# Charge pairing on a helical, mixed-charge surface: an antibody Fv against a ribbon-helix-helix protein

A protein surface crowded with charges of both signs poses an awkward problem for a binder. The site studied here lay mostly on helices of a CopG domain-containing ribbon-helix-helix protein, where glutamates sat close to lysines and arginines and offered few nonpolar side chains between them. A binder side chain that paired with one target residue could therefore repel its neighbor. The structures and the binding effects described below were all computed, not measured, and experiments might show something different.

Target sequence: MKTKSIRIPKDMMDAIELVEKEERIEESTARRKLIRIGFETYTGNLYKQGKITLREAARLLNLSQIETMNLFLDLGIKGNLDASDVLVSLDRFVTK

Starting antibody, heavy and light variable domains: VH: EVKLDETGGGLVQPGRPMKLSCVASGFTFSDKKMNWVRQSPEKGLEWVAQIKGKSRKYETYYSDSVKGRFTISRDDSKSSVYLQMNNLRAEDMGIYYCTSHDDDDDYWGQGTLVTVSA VL: DVVMTQTPLSLPVSLGDQASISCRSSQSLDPGDGEIDLHWYLQKPGQSPKLLIYKVSNRESGVPDRFSGSGSGTDFTLKISRVEAEDLGVYFCSQSTYFPTTFGGGTKLEIK

Computed backbone of the complex, before any changes:
Amino acid sequence: MKTKSIRIPKDMMDAIELVEKEERIEESTARRKLIRIGFETYTGNLYKQGKITLREAARLLNLSQIETMNLFLDLGIKGNLDASDVLVSLDRFVTK
Amino acid sequence: EVKLDETGGGLVQPGRPMKLSCVASGFTFSDKKMNWVRQSPEKGLEWVAQIKGKSRKYETYYSDSVKGRFTISRDDSKSSVYLQMNNLRAEDMGIYYCTSHDDDDDYWGQGTLVTVSA
Amino acid sequence: DVVMTQTPLSLPVSLGDQASISCRSSQSLDPGDGEIDLHWYLQKPGQSPKLLIYKVSNRESGVPDRFSGSGSGTDFTLKISRVEAEDLGVYFCSQSTYFPTTFGGGTKLEIK
């Protein structure tokens, strides 16, 4: 069974080329980096809309809840923070 | 059944040119990036050159050791990739493989021997 | 360019022994996403290299389960649980996280 190629629009191909050259990484590495950025942004929007919890977002992103909260704050996504999300972050900080 | 078939190797004196060819079959060639990788006893396996497919405008890349002396090219209508090697040196001696590596693919030809001897 | 260092250069074994080959990179092969393009090849005499293990630990189709790969960061290991005669040859690691692809110097697996 052969894997089929996915056609990538010219502007996305140009973006992949930009990342490859700026970071001196292999083309597939650059492609994965851009997909990850898109996935992080998409997941953050689901959280902002209240469609998923911080815990669910962390599971999807394969990150800790603290790492996920920091990522979303860095992206400017404040959304549906609730007391339990804040308490999880504070509890880890305090117990360390 | 994927096959990459290199030809054009042989004995050459230092300073002389040589052209290698590679014919691909058994896979969709048209947008695959293609490489030459060489193998010598002294340096082992060493990437030499890459040429991108049509969607990347056939852009070419070279290792520092061959820049200015080697030229990679392709002809998609013949499913072929070429390596023009000018001003050959003793350190260029080795087995030259035509390769293609992508997320799902790892293809190597059988190699063609380049011997550089005075 | 990323330098790949393999040890040992030669690994004499008896058939049925376990074999372990080490590969070290000059920098982390994780470009920030946890995906490591560290691969292992076997080259038998008179043949081109053949892919055995891709992305650290994934066996290529048709590769026996006595082959296993592991590692992270800069340190990687290929293990063969019970060496058979068909396993003899030269093993190479390679990385393709960074451009250009670079290779280890090879490890010759041979009979004592």
């Amino acid at each position: 069974m052969k894997t089929k190629s996915i056609r990538i629009p010219k502007d996305m191909m140009d973006a992949i080329e930009l990342v490859e050259k700026e970071e001196r990484i292999e083309e597939s590495t650059a492609r994965r980096k851009l997909i990850r950025i898109g996935f992080e942004t998409y997941t953050g929007n689901l959280y902002k809309q209240g469609k998923i919890t911080l815990r669910e977002a962390a599971r999807l992103l394969n990150l800790s809840q603290i790492e996920t909260m920091n990522l979303f704050l860095d992206l400017g996504i404040k959304g549906n923070l609730d007391a339990s999300d804040v308490l999880v972050s504070l509890d880890r900080f305090v117990t360390k | 059944e994927v096959k990459l078939d290199e030809t054009g190797g042989g004995l050459v004196q230092p300073g002389r040119p040589m052209k290698l060819s590679c014919v691909a079959s058994g896979f969709t060639f048209s947008d695959k990036k293609m490489n030459w990788v060489r193998q010598s006893p002294e340096k082992g396996l060493e990437w030499v050159a890459q040429i991108k497919g049509k969607s990347r405008k056939y852009e070419t890349y070279y290792s520092d050791s061959v820049k200015g002396r080697f030229t990679i090219s392709r002809d998609d209508s013949k499913s072929s990739v070429y390596l023009q090697m000018n001003n050959l040196r003793a350190e260029d001696m080795g087995i030259y493989y035509c390769t293609s590596h992508d997320d799902d693919d790892d293809y190597w030809g059988q190699g063609t021997l380049v011997t550089v001897s005075a | 360019d990323v330098v790949m260092t393999q040890t040992p250069l030669s690994l004499p074994v008896s058939l049925g022994d376990q074999a372990s080959i080490s590969c070290r990179s000059s920098q982390s092969l994780d470009p920030g996403d946890g995906e490591i393009d560290l691969h292992w090849y076997l080259q038998k005499p008179g043949q081109s290299p053949k892919l055995l293990i891709y992305k650290v630990s994934n066996r290529e189709s048709g590769v026996p389960d006595r082959f296993s790969g592991s590692g992270s960061g800069t340190d990687f290991t290929l293990k063969i649980s019970r060496v058979e005669a068909e396993d003899l040859g030269v093993y190479f690691c390679s990385q393709s996280t960074y451009f250009p692809t670079t290779f280890g110097g090879g490890t010759k697996l041979e009979i004592k």

Residues were numbered sequentially along each chain. In the starting model, heavy-chain K52 and R56 paired with target glutamates E20 and E27, while light-chain D33 and D37 paired with target R32. The light-chain CDR3 lay along target residues R24 to T29. Each mutant below was compared with the baseline, the best design up to that point.

## Light-chain CDR1 and the tip of heavy-chain CDR3

The first mutant carried the light-chain edit D33A, and the calculation found no meaningful change. D33 had formed a salt bridge with target R32; A33 packed against target R36 instead. Light-chain E35 gained a salt bridge with R32, which may have compensated for the lost charge. The baseline was kept.

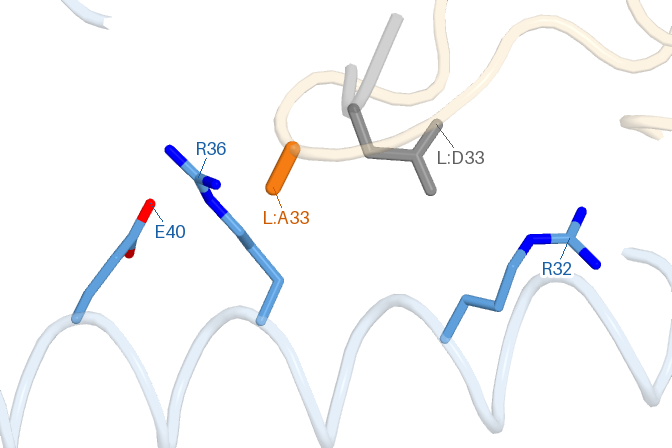
Light-chain D33A near target R32, R36 and E40, with the old side chain in gray, the new one in orange and target residues in blue. Each close-up shows one of several predicted models, with close polar atoms joined by dashes; the text goes by what most predictions agree on, which may be fewer bonds.

Heavy-chain F27I/D104R came next, and its predicted binding was level with the baseline, which stayed in place. Neither F27 nor I27 held a steady target contact. D104 had hydrogen-bonded to target T3, and R104 made no lasting contact. Heavy-chain D102 gained a salt bridge with target R31, which may have balanced the loss.

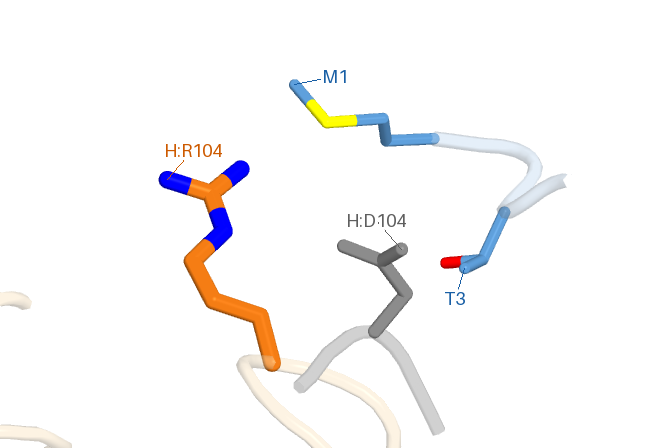
Heavy-chain D104R near target M1 and T3.

## Heavy-chain CDR1 and CDR2 with the light-chain loops

The next mutant combined heavy-chain K33N with light-chain Y98H, and it was predicted to improve binding. K33 had made only slight contact with target E26 and E27, whereas N33 hydrogen-bonded to E27. Y98 had packed against target I25, and H98 kept just a light touch there. Light-chain T101 also gained hydrogen bonds to E26. The added polar contacts may explain the gain, but the two edits were not separated. Both entered the baseline.

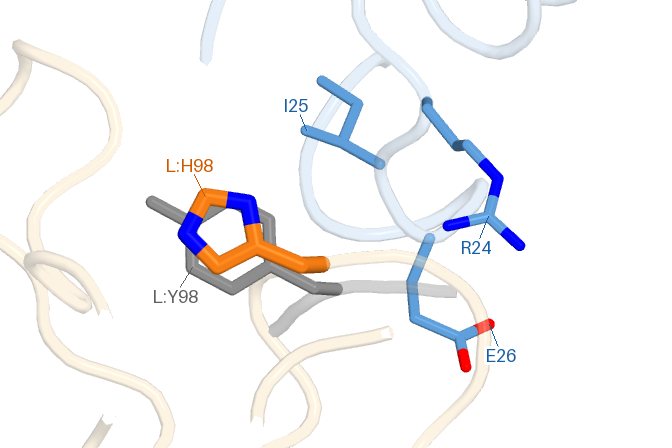
Light-chain Y98H near target R24, I25 and E26.

A heavy-chain triple mutant, K52R/S55P/D104Y, was strongly disfavored by the calculation. In the baseline, K52 bridged target E20 and E27, S55 brushed M13, and D104 lay near M1 and K2. The model gave no reliable placement for the mutant, so its contacts could not be compared. Arginine kept the positive charge at position 52, so charge loss there cannot be the reason. The baseline was unchanged.

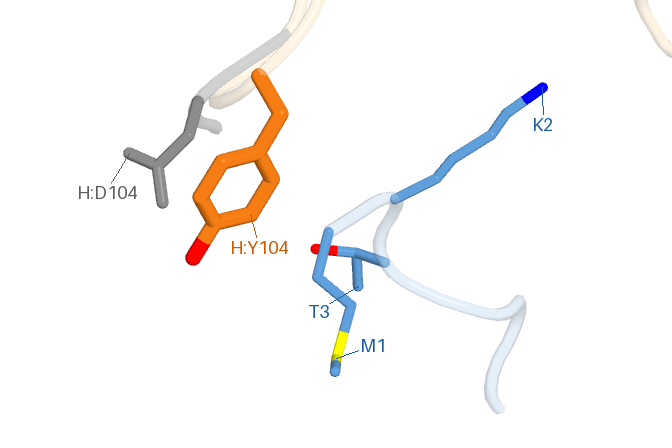
Heavy-chain D104Y near target M1, K2 and T3.

Heavy-chain S55P was then joined with light-chain D37A/Y54S, and this mutant was favored by the calculation. P55 packed on target M13, a plausible match of nonpolar surfaces. D37 gave up its salt bridge with target R32, and D33 lost its own, but heavy-chain D103 formed a new one with the same arginine. Position 54 had no steady contact before or after. The contributions could not be divided, and all three edits were carried forward.

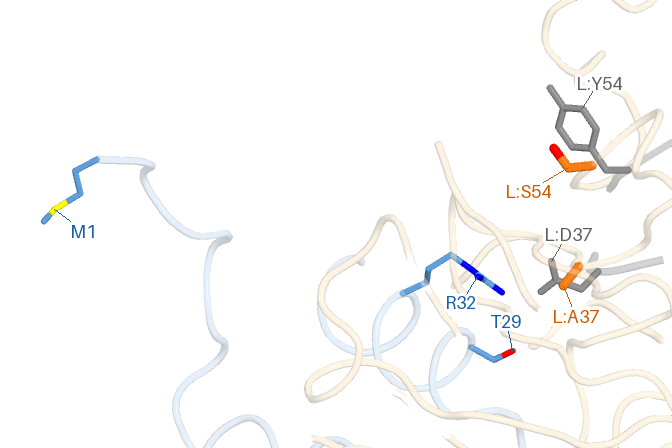
Light-chain D37A and Y54S near target M1, T29 and R32.

## Light-chain CDR3 and CDR1 across the arginine-rich helix

Light-chain T97D, tested alone, was predicted to bind about as well as the baseline, which stood. T97 had made backbone hydrogen bonds to target E26 and T29. D97 kept the one to E26, bonded to T29 and added a salt bridge with R32. Because heavy-chain D103 already paired with R32, a second acid may have added little.

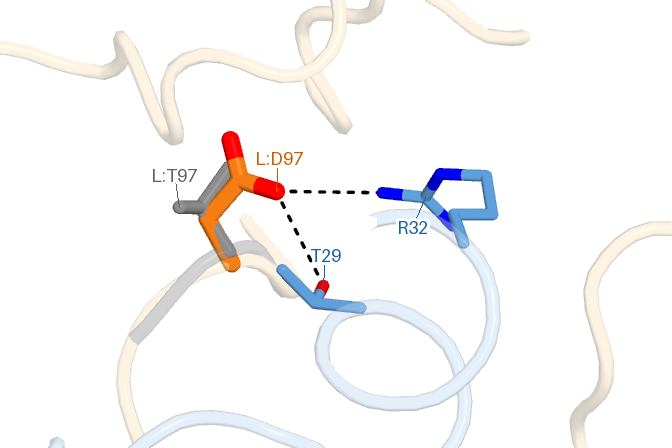
Light-chain T97D near target T29 and R32.

Light-chain D33A was tried again, now on the altered baseline, and was predicted to improve binding. D33 no longer paired with R32; it packed on target K33 and I37 and sat near E40, a residue of like charge. A33 packed on K33, R36 and I37. Relief of the repulsion from E40 probably helped. The edit joined the baseline.

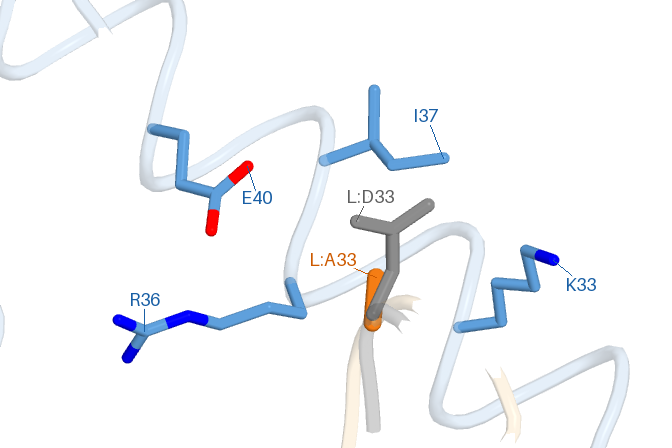
Light-chain D33A near target K33, R36, I37 and E40.

## Heavy-chain CDR2 and its neighboring loops

Heavy-chain Q50K was combined with light-chain G34E/F99N, and the calculation disfavored this mutant by a wide margin. Q50 had only grazed target E26, and G34 had only grazed R32 and R36. F99 had done more, with backbone hydrogen bonds to R24 and packing on R24 and I25. No trustworthy pose was available for the mutant. Loss of the aromatic ring at position 99 may have contributed, though the edits were never separated. The baseline remained.

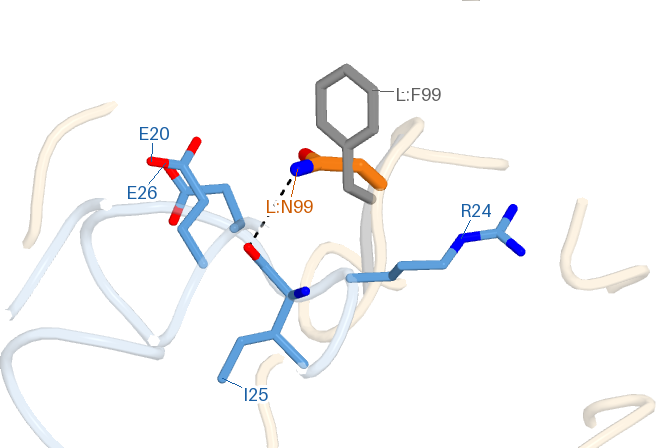
Light-chain F99N near target E20, R24, I25 and E26.

The pairing of heavy-chain K52M with light-chain P100D was predicted to impair binding severely. K52 had bridged target E20 and E27; M52 only packed against E27. P100 had lightly touched R24 and E26, D100 held nothing steadily, and light-chain T101 lost its hydrogen bonds to E26. Uncharged methionine could not pair with the glutamates, a likely part of the penalty. Neither edit was kept.

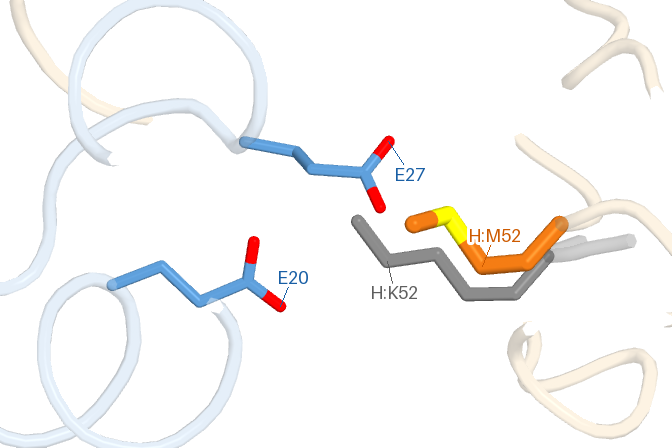
Heavy-chain K52M near target E20 and E27.

Heavy-chain R56K was tested with light-chain P31S/T97L, and predicted binding fell sharply. R56 had packed on target M13 and E17 and paired with E17, E20 and E27. P31 had packed on T29 with a backbone hydrogen bond to K33, and T97 had made its backbone bonds to E26 and T29. The mutant could not be placed with confidence. Lysine retained the charge of R56, so the available contacts left the cause open. The baseline was retained.

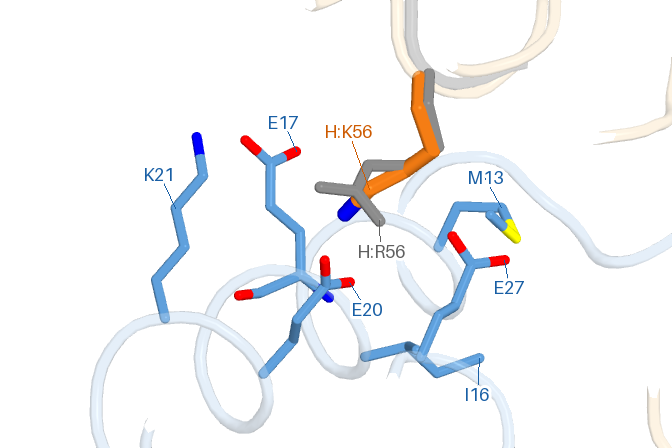
Heavy-chain R56K, laid onto the earlier design's pose, near target M13, I16, E17, E20, K21 and E27.

Heavy-chain E59H/D102Q together with light-chain G34W was also heavily disfavored by the calculation. E59 had paired with target K21 despite lying near E17, D102 had sat close to R31, and G34 had lightly met R32 and R36. Once more the predicted pose was too uncertain to interpret. The bulk of tryptophan in place of glycine is one possible reason. The baseline did not change.

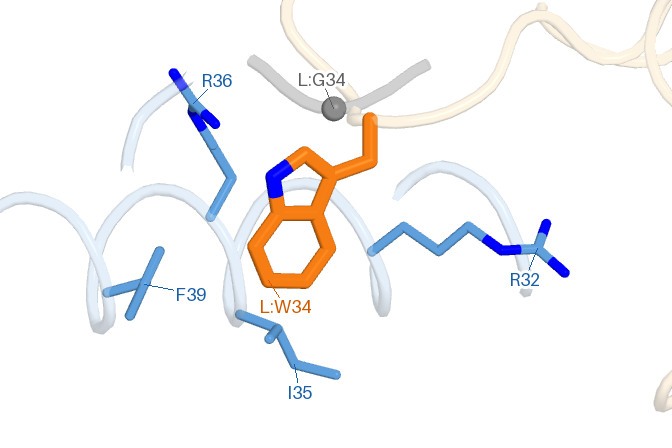
Light-chain G34W near target R32, I35, R36 and F39.

## The light-chain loops around T29 and K33

Light-chain P31Q/S96N was predicted to impair binding by a large margin. Q31 kept the backbone hydrogen bond to target K33 but lost proline's packing on T29. N96 kept the backbone bond to T29 and packed on E26. Light-chain A33 moved its packing from R36 and I37 to R32, and K55 lost its packing on R32. These modest shifts did not explain so large a penalty. The baseline was left as it was.

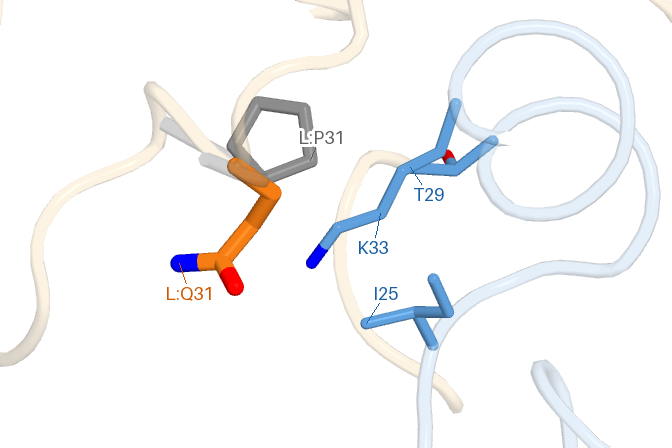
Light-chain P31Q near target I25, T29 and K33.

Heavy-chain D31S with light-chain E35W/S96I was another mutant the calculation strongly disfavored. D31 had paired with target R7, and S31 made no steady contact. E35 had paired with R32, while W35 merely packed on it. I96 kept the backbone bond to T29 and packed on E26, but light-chain P31 lost its contacts with T29 and K33. Removing two acids that faced arginines plausibly hurt. No edit was adopted.

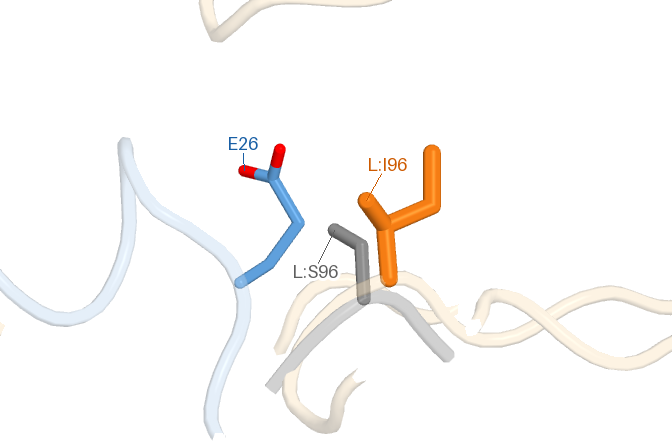
Light-chain S96I near target E26.

Heavy-chain D105H was joined with light-chain P31V/T97D, and the mutant was predicted to improve binding. Position 105 had no steady target contact in either form. V31 kept the backbone bond to target K33 without the packing on T29. D97 kept its backbone bond to E26, bonded to and packed on T29, and paired with R32. That salt bridge may have helped, yet T97D alone had earlier made no difference, so the credit remained shared. All three edits entered the baseline.

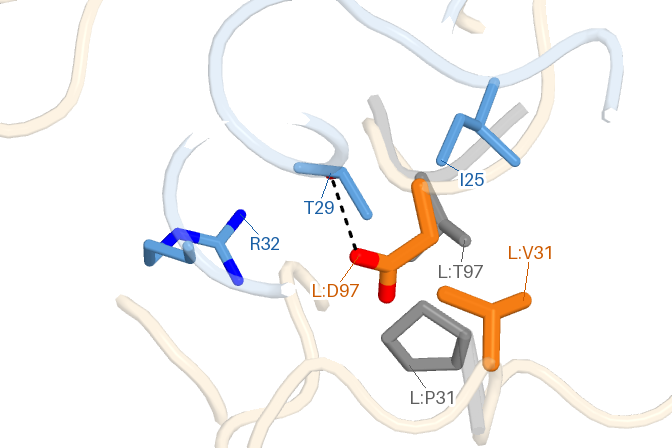
Light-chain T97D and P31V near target I25, T29 and R32.

## The glutamate pair and the K33 edge

Heavy-chain K52N, a single edit, was predicted to impair binding. K52 had held salt bridges with target E20 and E27, whereas N52 only grazed E27. Heavy-chain R56 gained packing on E27, evidently not enough to compensate. The loss of a positive charge facing two glutamates was the likely cause. K52 stayed.

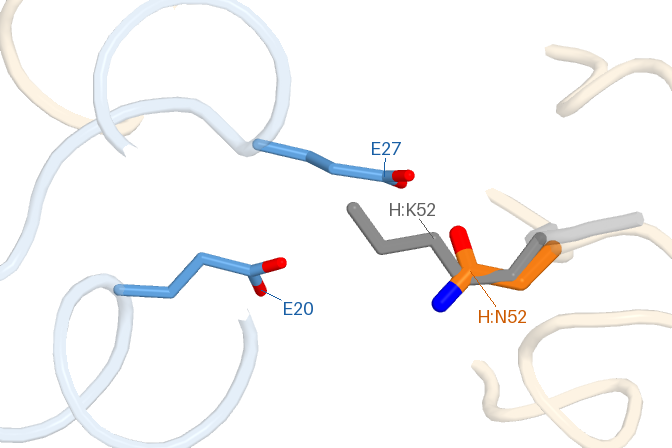
Heavy-chain K52N near target E20 and E27.

Heavy-chain D31A with light-chain V31H/A33R was likewise disfavored by the calculation. D31 had hydrogen-bonded to target S5, and A31 barely met it. H31 lost the backbone bond to K33. A33 had packed on R32 and K33; R33 paired with E40 instead. Placing another positive charge among R32, K33 and R36 may have cost more than that pairing returned. The baseline stood.

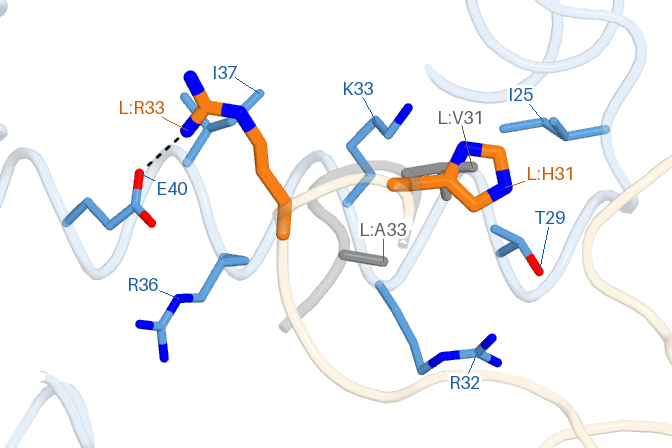
Light-chain A33R and V31H near target I25, T29, R32, K33, R36, I37 and E40.

## The resulting interface

The best design overall was the mutant that brought in D105H, P31V and T97D on top of the edits already carried forward. Relative to the starting antibody it held heavy-chain K33N/S55P/D105H and light-chain P31V/D33A/D37A/Y54S/T97D/Y98H, and its predicted binding was far better.

Final antibody, heavy and light variable domains: VH: EVKLDETGGGLVQPGRPMKLSCVASGFTFSDKNMNWVRQSPEKGLEWVAQIKGKPRKYETYYSDSVKGRFTISRDDSKSSVYLQMNNLRAEDMGIYYCTSHDDDHDYWGQGTLVTVSA VL: DVVMTQTPLSLPVSLGDQASISCRSSQSLDVGAGEIALHWYLQKPGQSPKLLISKVSNRESGVPDRFSGSGSGTDFTLKISRVEAEDLGVYFCSQSDHFPTTFGGGTKLEIK

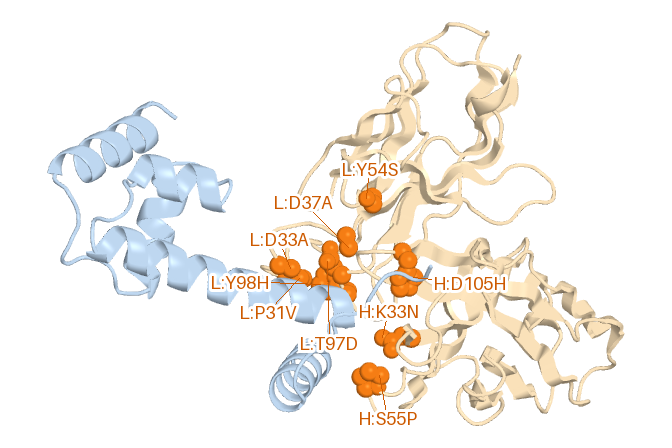
The whole final complex, with the target in pale blue, the binder in pale orange and the side chains that differ from the start as orange spheres.

## What this target wanted from a binder

The predictions favored a positively charged heavy-chain CDR2 over target E17, E20 and E27. Lysine at position 52 had the clearest support, since asparagine alone weakened predicted binding and methionine failed in a pair. Arginine at 56 made the broadest contacts, but its replacement was tested only in company. Proline at 55 suited M13 in a favored combination, although it also appeared in a disfavored one.

Opposite R31 and R32, the predictions favored acids: heavy-chain D102 and D103, and light-chain E35 and D97. Not every acid was needed, as D37A belonged to a favored mutant. At light-chain 33, close to E40, small, neutral alanine was favored once D33 had lost its partner; arginine there appeared only in a disfavored group.

Along R24 to T29, the light-chain CDR3 worked largely through its backbone, with F99 adding aromatic packing. Light-chain 31 accepted proline or valine, while serine, glutamine and histidine occurred only in disfavored combinations. The predictions advised against neutralizing K52, and more tentatively against enlarging light-chain G34, replacing F99 or removing heavy-chain D31, because those edits were never tested alone.